# Side-chain changes in a minibinder against an ADP-ribosyl cyclase/cyclic ADP-ribose hydrolase

The target was an ADP-ribosyl cyclase/cyclic ADP-ribose hydrolase, possibly a single domain of it, from the 50 kb inversion clade of legumes. Its site combined a helix, largely hydrophobic strands and the neighboring loops.

Target sequence: MASNKRSSSSHAENFDVFVSFRGADTRNGFTNHLFAALQRKGVVAFKDDQTIEKGDFLEPELLYAIEGSQVFIVVFSKDYASSTWCMKELTKIVEWVEETGRSLLPIFYDVTPSEVRKQTGEFAKAFDEHEERFKDDLKMVKKWRAALKTCSDRCGWDVQNK

Starting binder, 69 residues: RRRRFRRRRRRRRRRRRRRGRLRRIILLFELLQAIYEAFRRYGDSSGLGKIEEYIRKFWRLIKEYLASQ

This is the structural model for those sequences.
Amino acid sequence: MASNKRSSSSHAENFDVFVSFRGADTRNGFTNHLFAALQRKGVVAFKDDQTIEKGDFLEPELLYAIEGSQVFIVVFSKDYASSTWCMKELTKIVEWVEETGRSLLPIFYDVTPSEVRKQTGEFAKAFDEHEERFKDDLKMVKKWRAALKTCSDRCGWDVQNK
Amino acid sequence: RRRRFRRRRRRRRRRRRRRGRLRRIILLFELLQAIYEAFRRYGDSSGLGKIEEYIRKFWRLIKEYLASQ
């Protein structure tokens, strides 16, 4: 009975920040330093580490972490959009942020906001592949493009309105 | 007596909202500092200008809040 009451599972955790990133681009450099800095400040961060391949569905634990997080950091990098996991995760983050008004901080690591918003450069290549691979579900791919645009447009994080 | 109770409840709610807002501003300031530190150590300089802008905005908000106390 005590173990069922305890929030030893991920369902009861609240996070100060949820960090979405493409591990292959940033794990052993930028994001490692980011998490170390967050830890030094006592910020409770959820790290969505993509070292384990997931199926087509977001796990309930991931959805709980998104809903339990106060601020979202999204680290855009050259291969971010080529990851179907990142794109599905980002779509859920953007939906939640739009619903709740919580804060979203996009970071542009070796990419520009314009490249992300307009899906040019490496992002164009990623979406060429997605549109071919997922030609039976282009609505999903359109949602991914919209999420990128919304996230980079909302990077005009207005401190004075909050 | 009923008027006093209502005024106390309204003051308590406003105070709670102010503290919640301050906590969020401080959290965002700390997050931006952590991002800035990570960029200085490993990133290139392409993102630093935007981050510095936000850090200055959040620091100003904290100072304004403290001055209004």

The binder lay against the site mainly through its first helix, with further contacts from its second. All structures and binding effects described here were computed, not measured. Each design was made from, and compared with, the best one so far, called the reference.

## 1. L to V at position 27

In the starting binder, L27 of the first helix packed against target D16 and V43. With valine there, the design was predicted to bind worse and was set aside. No reliable pose emerged, so any role for the shorter side chain's reach remained conjecture.

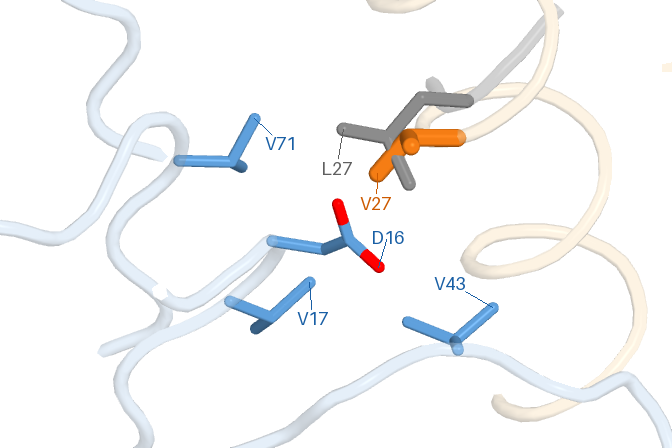
L to V at position 27 near target D16, V17, V43 and V71, with the old side chain gray, the new one orange and target residues blue. The close-ups each come from a single predicted structure, whose polar contacts are dashed; the description keeps to bonds found in a majority of the models.

## 2. L to F at position 32

Binder L32, in the first helix, only grazed target L105. The change to phenylalanine was predicted to improve binding, and this design became the reference. F32 packed against target L105, and binder E37 gained contact with target A37. The larger ring probably bridged a hydrophobic gap that leucine had left open.

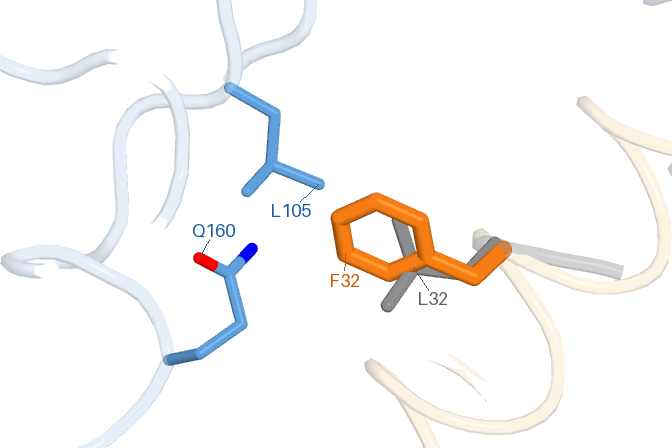
L to F at position 32, with target L105 and Q160.

## 3. A to V at position 38

Binder A38 sat in the first helix against target F30, H33 and L34. Valine made a poorer predicted binder and was not kept. It touched the same residues, but binder E37, R41 and Y42 lost their packing with target A37, H33 and G29, respectively. The added bulk may have propped the two helices apart.

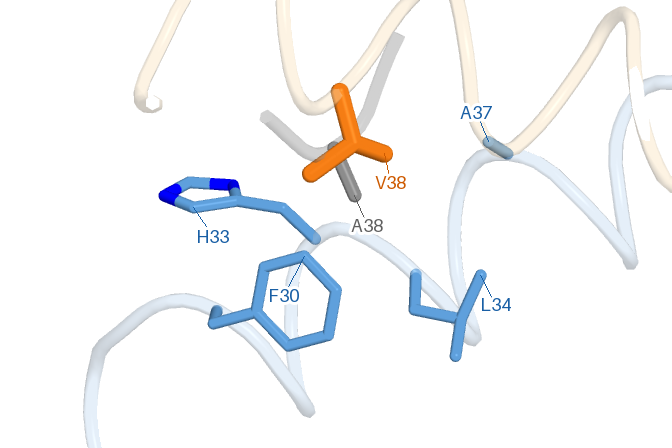
A to V at position 38, with target F30, H33, L34 and A37.

## 4. A to I at position 38 and R to N at position 41

Binder A38 faced target F30, H33 and L34. A turn further along, binder R41 packed on target H33, close to the like charge of target R40. The pair of changes was predicted to impair binding severely, and both were dropped.

The pose shifted. I38 additionally reached target A37, N41 made no stable contact, and binder I35 and F39 both lost target I107, with F39 gaining V159. Crowding at position 38 would fit design 3, although the two changes could not be separated.

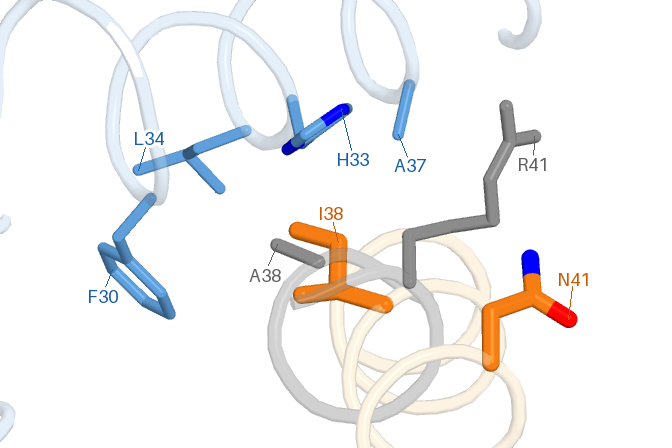
A to I at position 38 and R to N at position 41, with target F30, H33, L34 and A37.

## 5. L to V at position 27, with F32 present

In the current reference, binder L27 touched target V71 as well as D16 and V43. Here the valine design was predicted to bind far worse, and the reference stood. V27 retained only D16, and packing further along the helix loosened despite a new salt bridge from binder R23 to target D16. Valine was apparently too short to reach the hydrophobic surface of target V43 and V71.

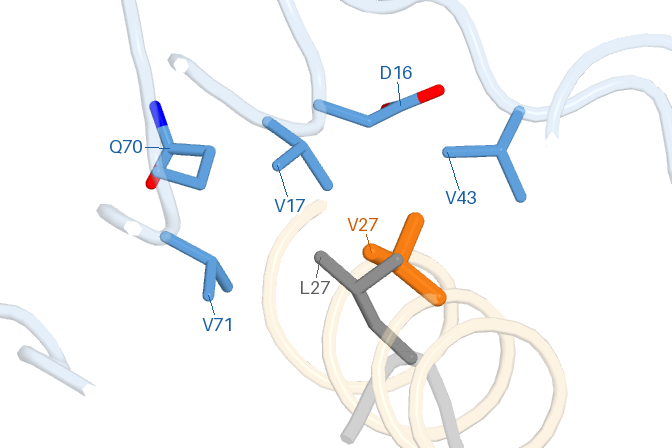
L to V at position 27, with target D16, V17, V43, Q70 and V71.

## 6. Y to F at position 54

Binder Y54, in the second helix, lay against target G156 and W157. The predicted effect of removing its hydroxyl was negative, so tyrosine stayed. F54 kept W157 but not G156, and binder F32 lost target L105. New contacts also formed, including a hydrogen bond from binder R24 to target Q70, so this mixed exchange did not clearly explain the outcome.

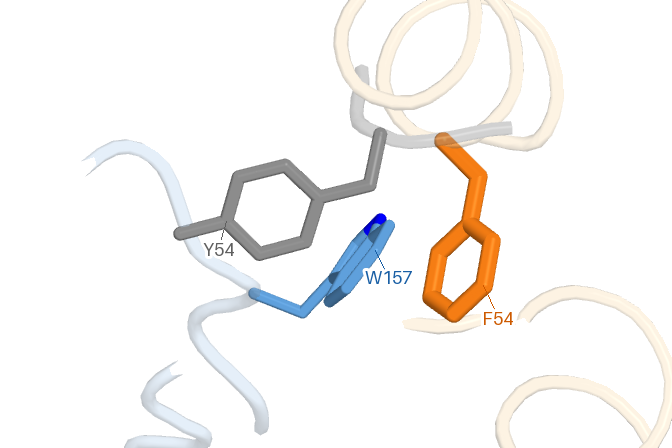
Y to F at position 54 beside target W157, with the old binder overlaid on the new pose.

## 7. L to V at position 28

Binder L28, in the first helix, packed on the target strand residues V71 and L105. Shortening it to valine was predicted to be harmful, and the change was discarded. V28 kept V71 but exchanged L105 for target W157, while binder Y54 lost its packing on W157. Leucine's extra length probably suited this patch of strand better.

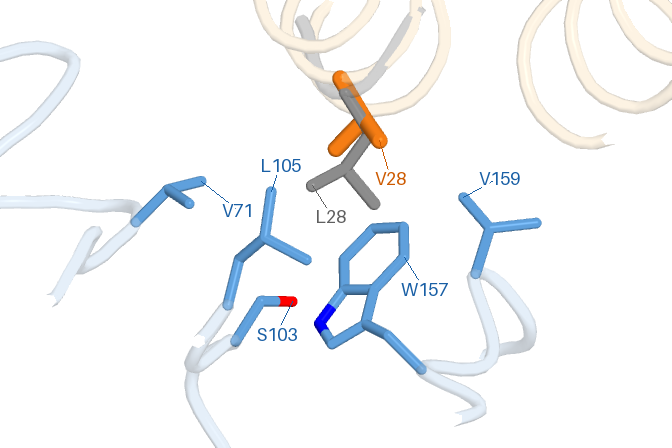
L to V at position 28, with target V71, S103, L105, W157 and V159.

## 8. I to V at position 25 and F to L at position 58

Neither binder I25, in the first helix, nor F58, in the second, made a stable target contact in the reference. Together the changes were predicted to be harmless but no help, and neither was carried forward. V25 remained out of contact and L58 only brushed target V159, consistent with both positions being peripheral.

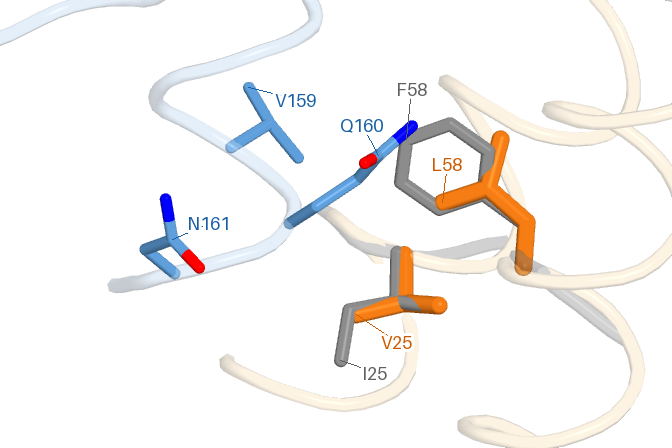
I to V at position 25 and F to L at position 58, with target V159, Q160 and N161.

## 9. Y to E at position 42

Near the end of the first helix, binder Y42 packed on target G29, F30, H33 and Y109 and hydrogen-bonded to Y109. The glutamate design was a better predicted binder and became the reference.

E42 packed only on G29 and F30, but it kept the hydrogen bond to Y109 and added one to the backbone of target F30. A carboxylate can accept hydrogen bonds through both oxygens, which probably suited the donors in this corner better than a large ring did.

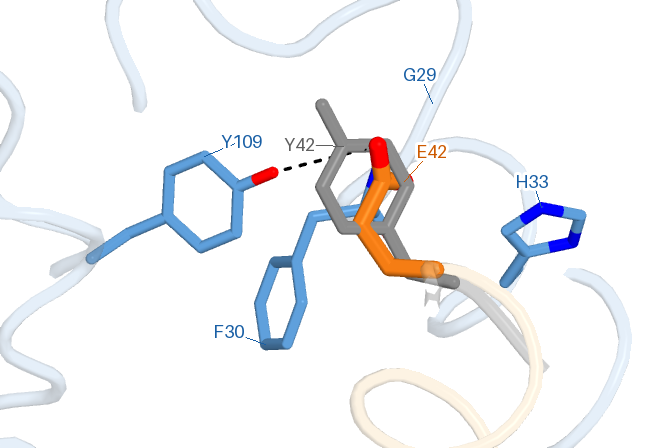
Y to E at position 42, with target G29, F30, H33 and Y109.

## 10. A to V at position 38, with E42 present

Binder A38 still rested on target F30, H33 and L34. In this setting, valine was predicted to impair binding greatly and was rejected. Its own partners were unchanged, but binder E37 lost target A37 and binder E42 lost target G29. Gains elsewhere, including a hydrogen bond from binder R41 to target H33, did not compensate. As in design 3, the space seemed too tight for a branched side chain.

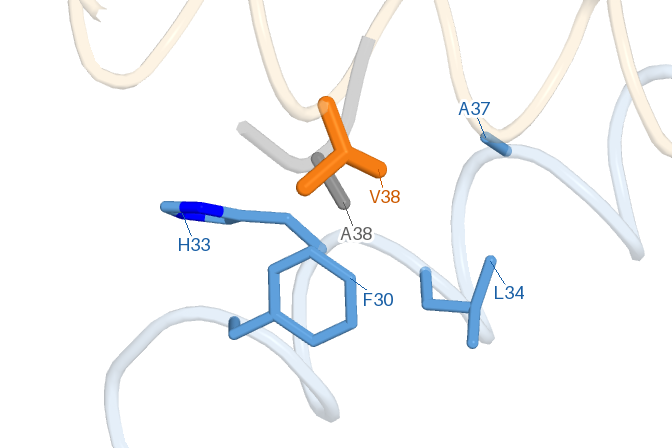
A to V at position 38, shown against target F30, H33, L34 and A37.

## 11. L to F at position 27

Binder L27 contacted target D16, V43 and V71. With phenylalanine in its place, the design was predicted to bind worse, and leucine was retained. F27 kept those partners and added target V17, but binder L31 lost target V71. The ring may have gained its contact at its neighbor's expense. With the valine designs, this suggested that leucine was close to the best size.

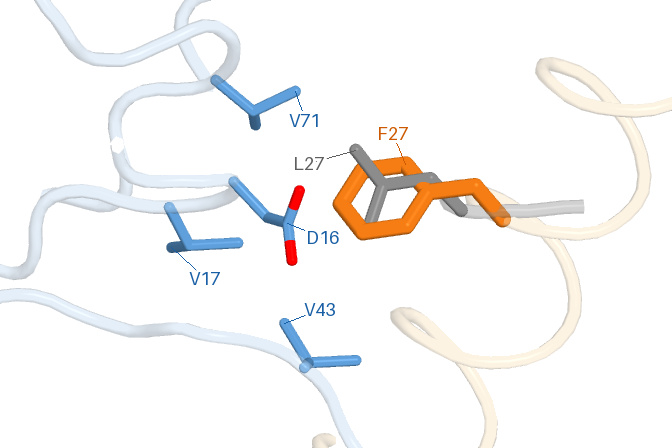
L to F at position 27, with target D16, V17, V43 and V71.

## 12. A to W at position 34

Binder A34, in the first helix, nestled among target A37, L38 and K41. Tryptophan gave a much poorer predicted binder and was not adopted. The complex could not be modelled with confidence. Most likely the indole ring had no room where a methyl group had met the target helix.

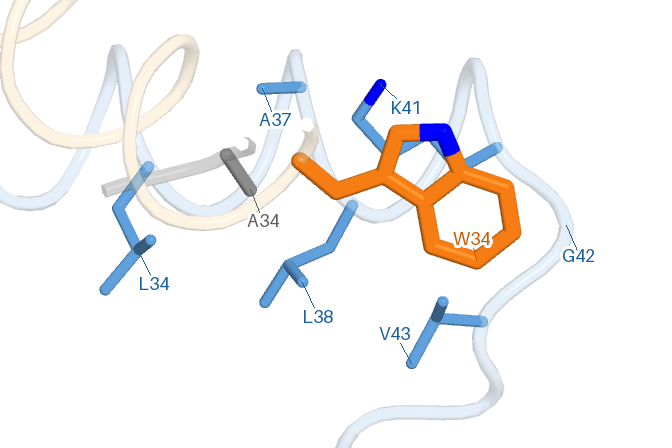
A to W at position 34, overlaid on the earlier design's pose, with target L34, A37, L38, K41 and V43.

## 13. D to Q at position 44 and Y to M at position 54

Binder D44, in the loop between the helices, had no stable target contact. Binder Y54 packed on target W157 and, in this reference, hydrogen-bonded to the backbone of G156 and W157. The combined predicted effect was positive, and both changes entered the reference.

Q44 packed on target Y109 and hydrogen-bonded to target D110, while M54 kept the packing on W157 without the backbone bonds. Binder L28 gained target V159, binder I35 gained target I73, and binder E42 traded its bond to the target F30 backbone for one to H33.

A neutral amide plausibly suited D110 better than aspartate, whose like charge had lain close to it in the starting binder. Flexible methionine may also have fitted well against the tryptophan. Neither change was tested alone, so the credit could not be assigned.

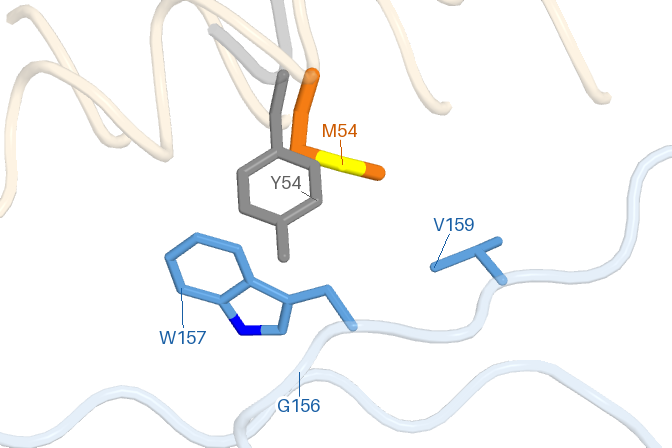
Y to M at position 54, with target G156, W157 and V159.

## 14. E to H at position 42

Binder E42 packed on target G29, F30, H33 and Y109, with hydrogen bonds to the last two. Histidine was predicted to be harmful, and glutamate stayed. H42 packed only on F30 and bonded instead to the backbone of target Q160. Binder E30 and A34 also lost target K41. The imidazole apparently could not reproduce the carboxylate's hydrogen bonds.

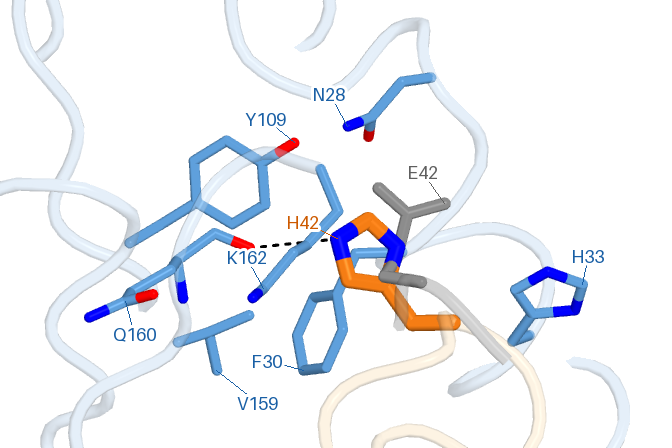
E to H at position 42, with target F30, H33, Y109 and Q160.

## 15. R to L at position 24

Binder R24, in the first helix, made only marginal contact with target Q160. The leucine design was predicted to bind far worse and was abandoned. It yielded no dependable pose, and the loss of so slight a contact did not account for the result.

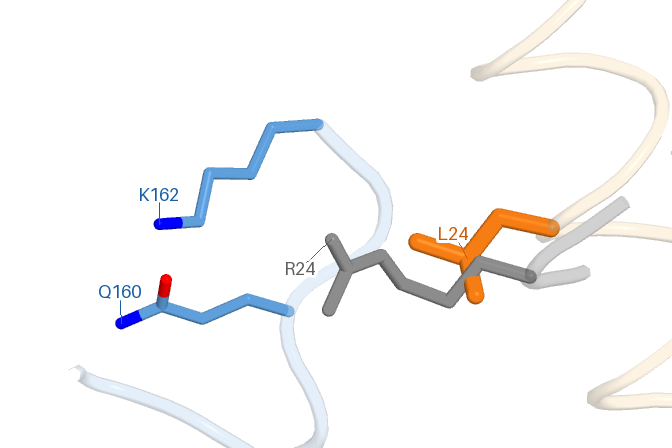
R to L at position 24, overlaid on the earlier design's pose, with target Q160 and K162.

## 16. E to R at position 30 and I to L at position 35

In the first helix, binder E30 packed on target K41 and V43, and binder I35 on target I73 and I107. Together the changes were predicted to impair binding, and the reference was unchanged.

R30 scarcely reached its former partners, and L35 left both isoleucines for target L34. Binder Q44 also lost its hydrogen bond to target D110. A positive charge beside target K41, the altered branching at position 35, or both could have been responsible.

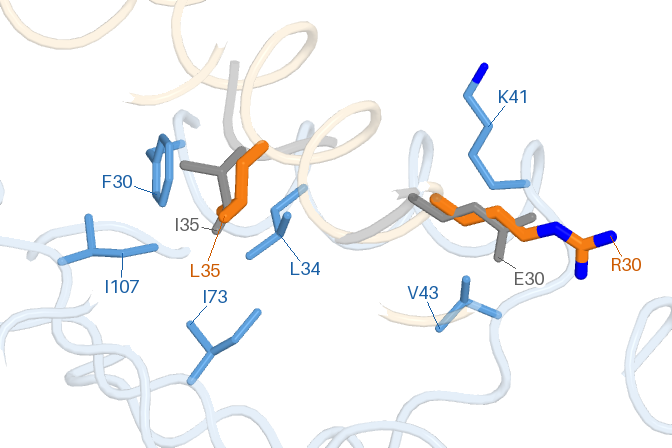
E to R at position 30 and I to L at position 35, with target L34, K41, V43, I73 and I107.

## 17. F to L at position 39

Binder F39, in the first helix, packed against target F30 and I107. The leucine design was a poorer predicted binder and was not kept. L39 held on to F30 but touched target V159 in place of I107. The aromatic ring probably spanned the space between target helix and strand more fully.

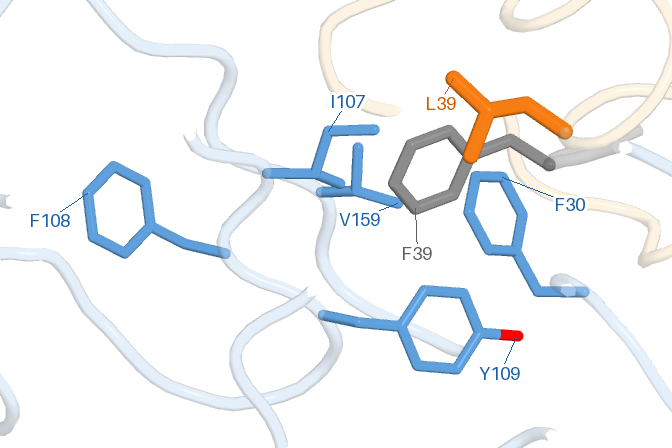
F to L at position 39, with target F30, I107, Y109 and V159.

## 18. E to D at position 30 and L to Q at position 31

Binder E30 lay against target K41 and V43, and its neighbor L31 against the strand residues V17 and V71 of the target. The predicted effect of the two changes was strongly negative, and neither was retained. No trustworthy pose was obtained. Placing a polar amide against two valines was a plausible cause, but the shorter acid at position 30 may also have contributed.

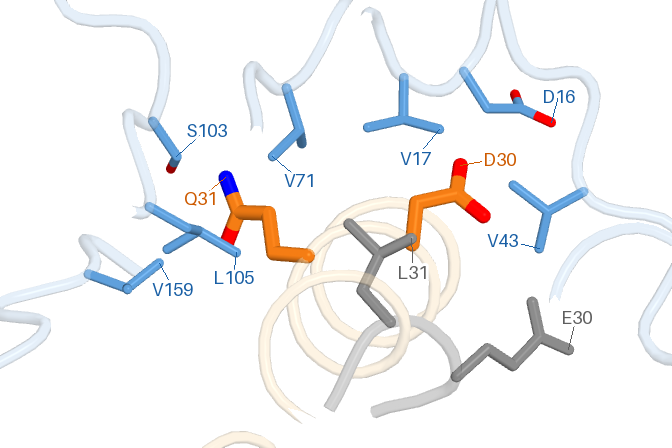
E to D at position 30 and L to Q at position 31, overlaid on the earlier design's pose, with target V17, V43 and V71.

## 19. I to A at position 51

Binder I51, in the second helix, packed on target W157. With alanine, the design was predicted to bind about equally well, so the reference stood. A51 only skimmed W157, while binder K50 gained target G156 and binder E42 regained its bond to the target F30 backbone. These gains may have offset the loss, or the isoleucine may have contributed little.

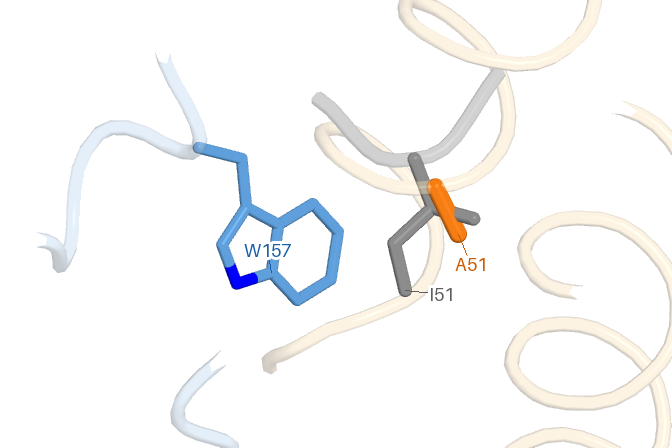
I to A at position 51, with target W157.

## The best design and what the target favored

Design 13 was the best overall. It carried L to F at position 32, Y to E at position 42, D to Q at position 44 and Y to M at position 54. Its interface was modelled with confidence, and it was predicted to bind far better than the starting binder.

Final sequence: RRRRFRRRRRRRRRRRRRRGRLRRIILLFELFQAIYEAFRREGQSSGLGKIEEMIRKFWRLIKEYLASQ

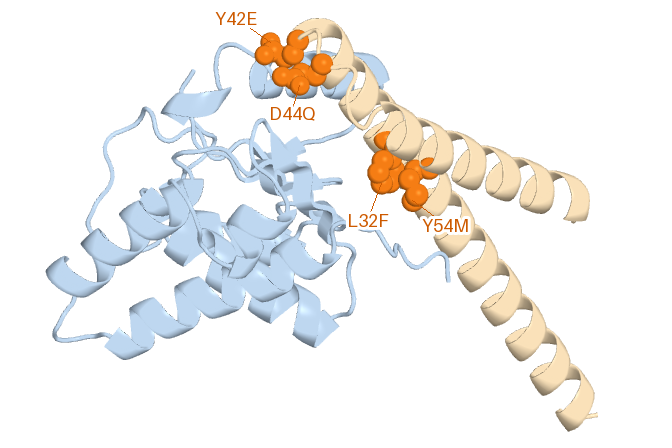
The whole final complex, with the target pale blue, the binder pale orange and side chains that differ from the start as orange spheres.

The predictions favored a first helix with closely fitted hydrophobic side chains. These were leucines at binder positions 27 and 28 against target V71 and its surroundings, and phenylalanines at 32 and 39 to reach target L105 and I107. Binder L31 and I35 completed this face, although they were changed only in pairs. Where binder positions 34 and 38 met the target helix, alanine was preferred to every larger residue tried.

At the rim, the predictions favored glutamate at binder position 42, hydrogen-bonding with target Y109 and nearby donors. Glutamine at 44, beside target D110, and methionine at 54, on target W157, were favored as a pair. Binder positions 25, 51 and 58 tolerated the smaller residues tried.

The changes to avoid, by these predictions, were added bulk at binder positions 27, 34 and 38, smaller side chains at 27, 28 and 39, histidine at 42, phenylalanine at 54 and probably a polar residue at 31. Binder R24 and E30 were best left alone, although the evidence was unexplained for the first and came only from paired changes for the second.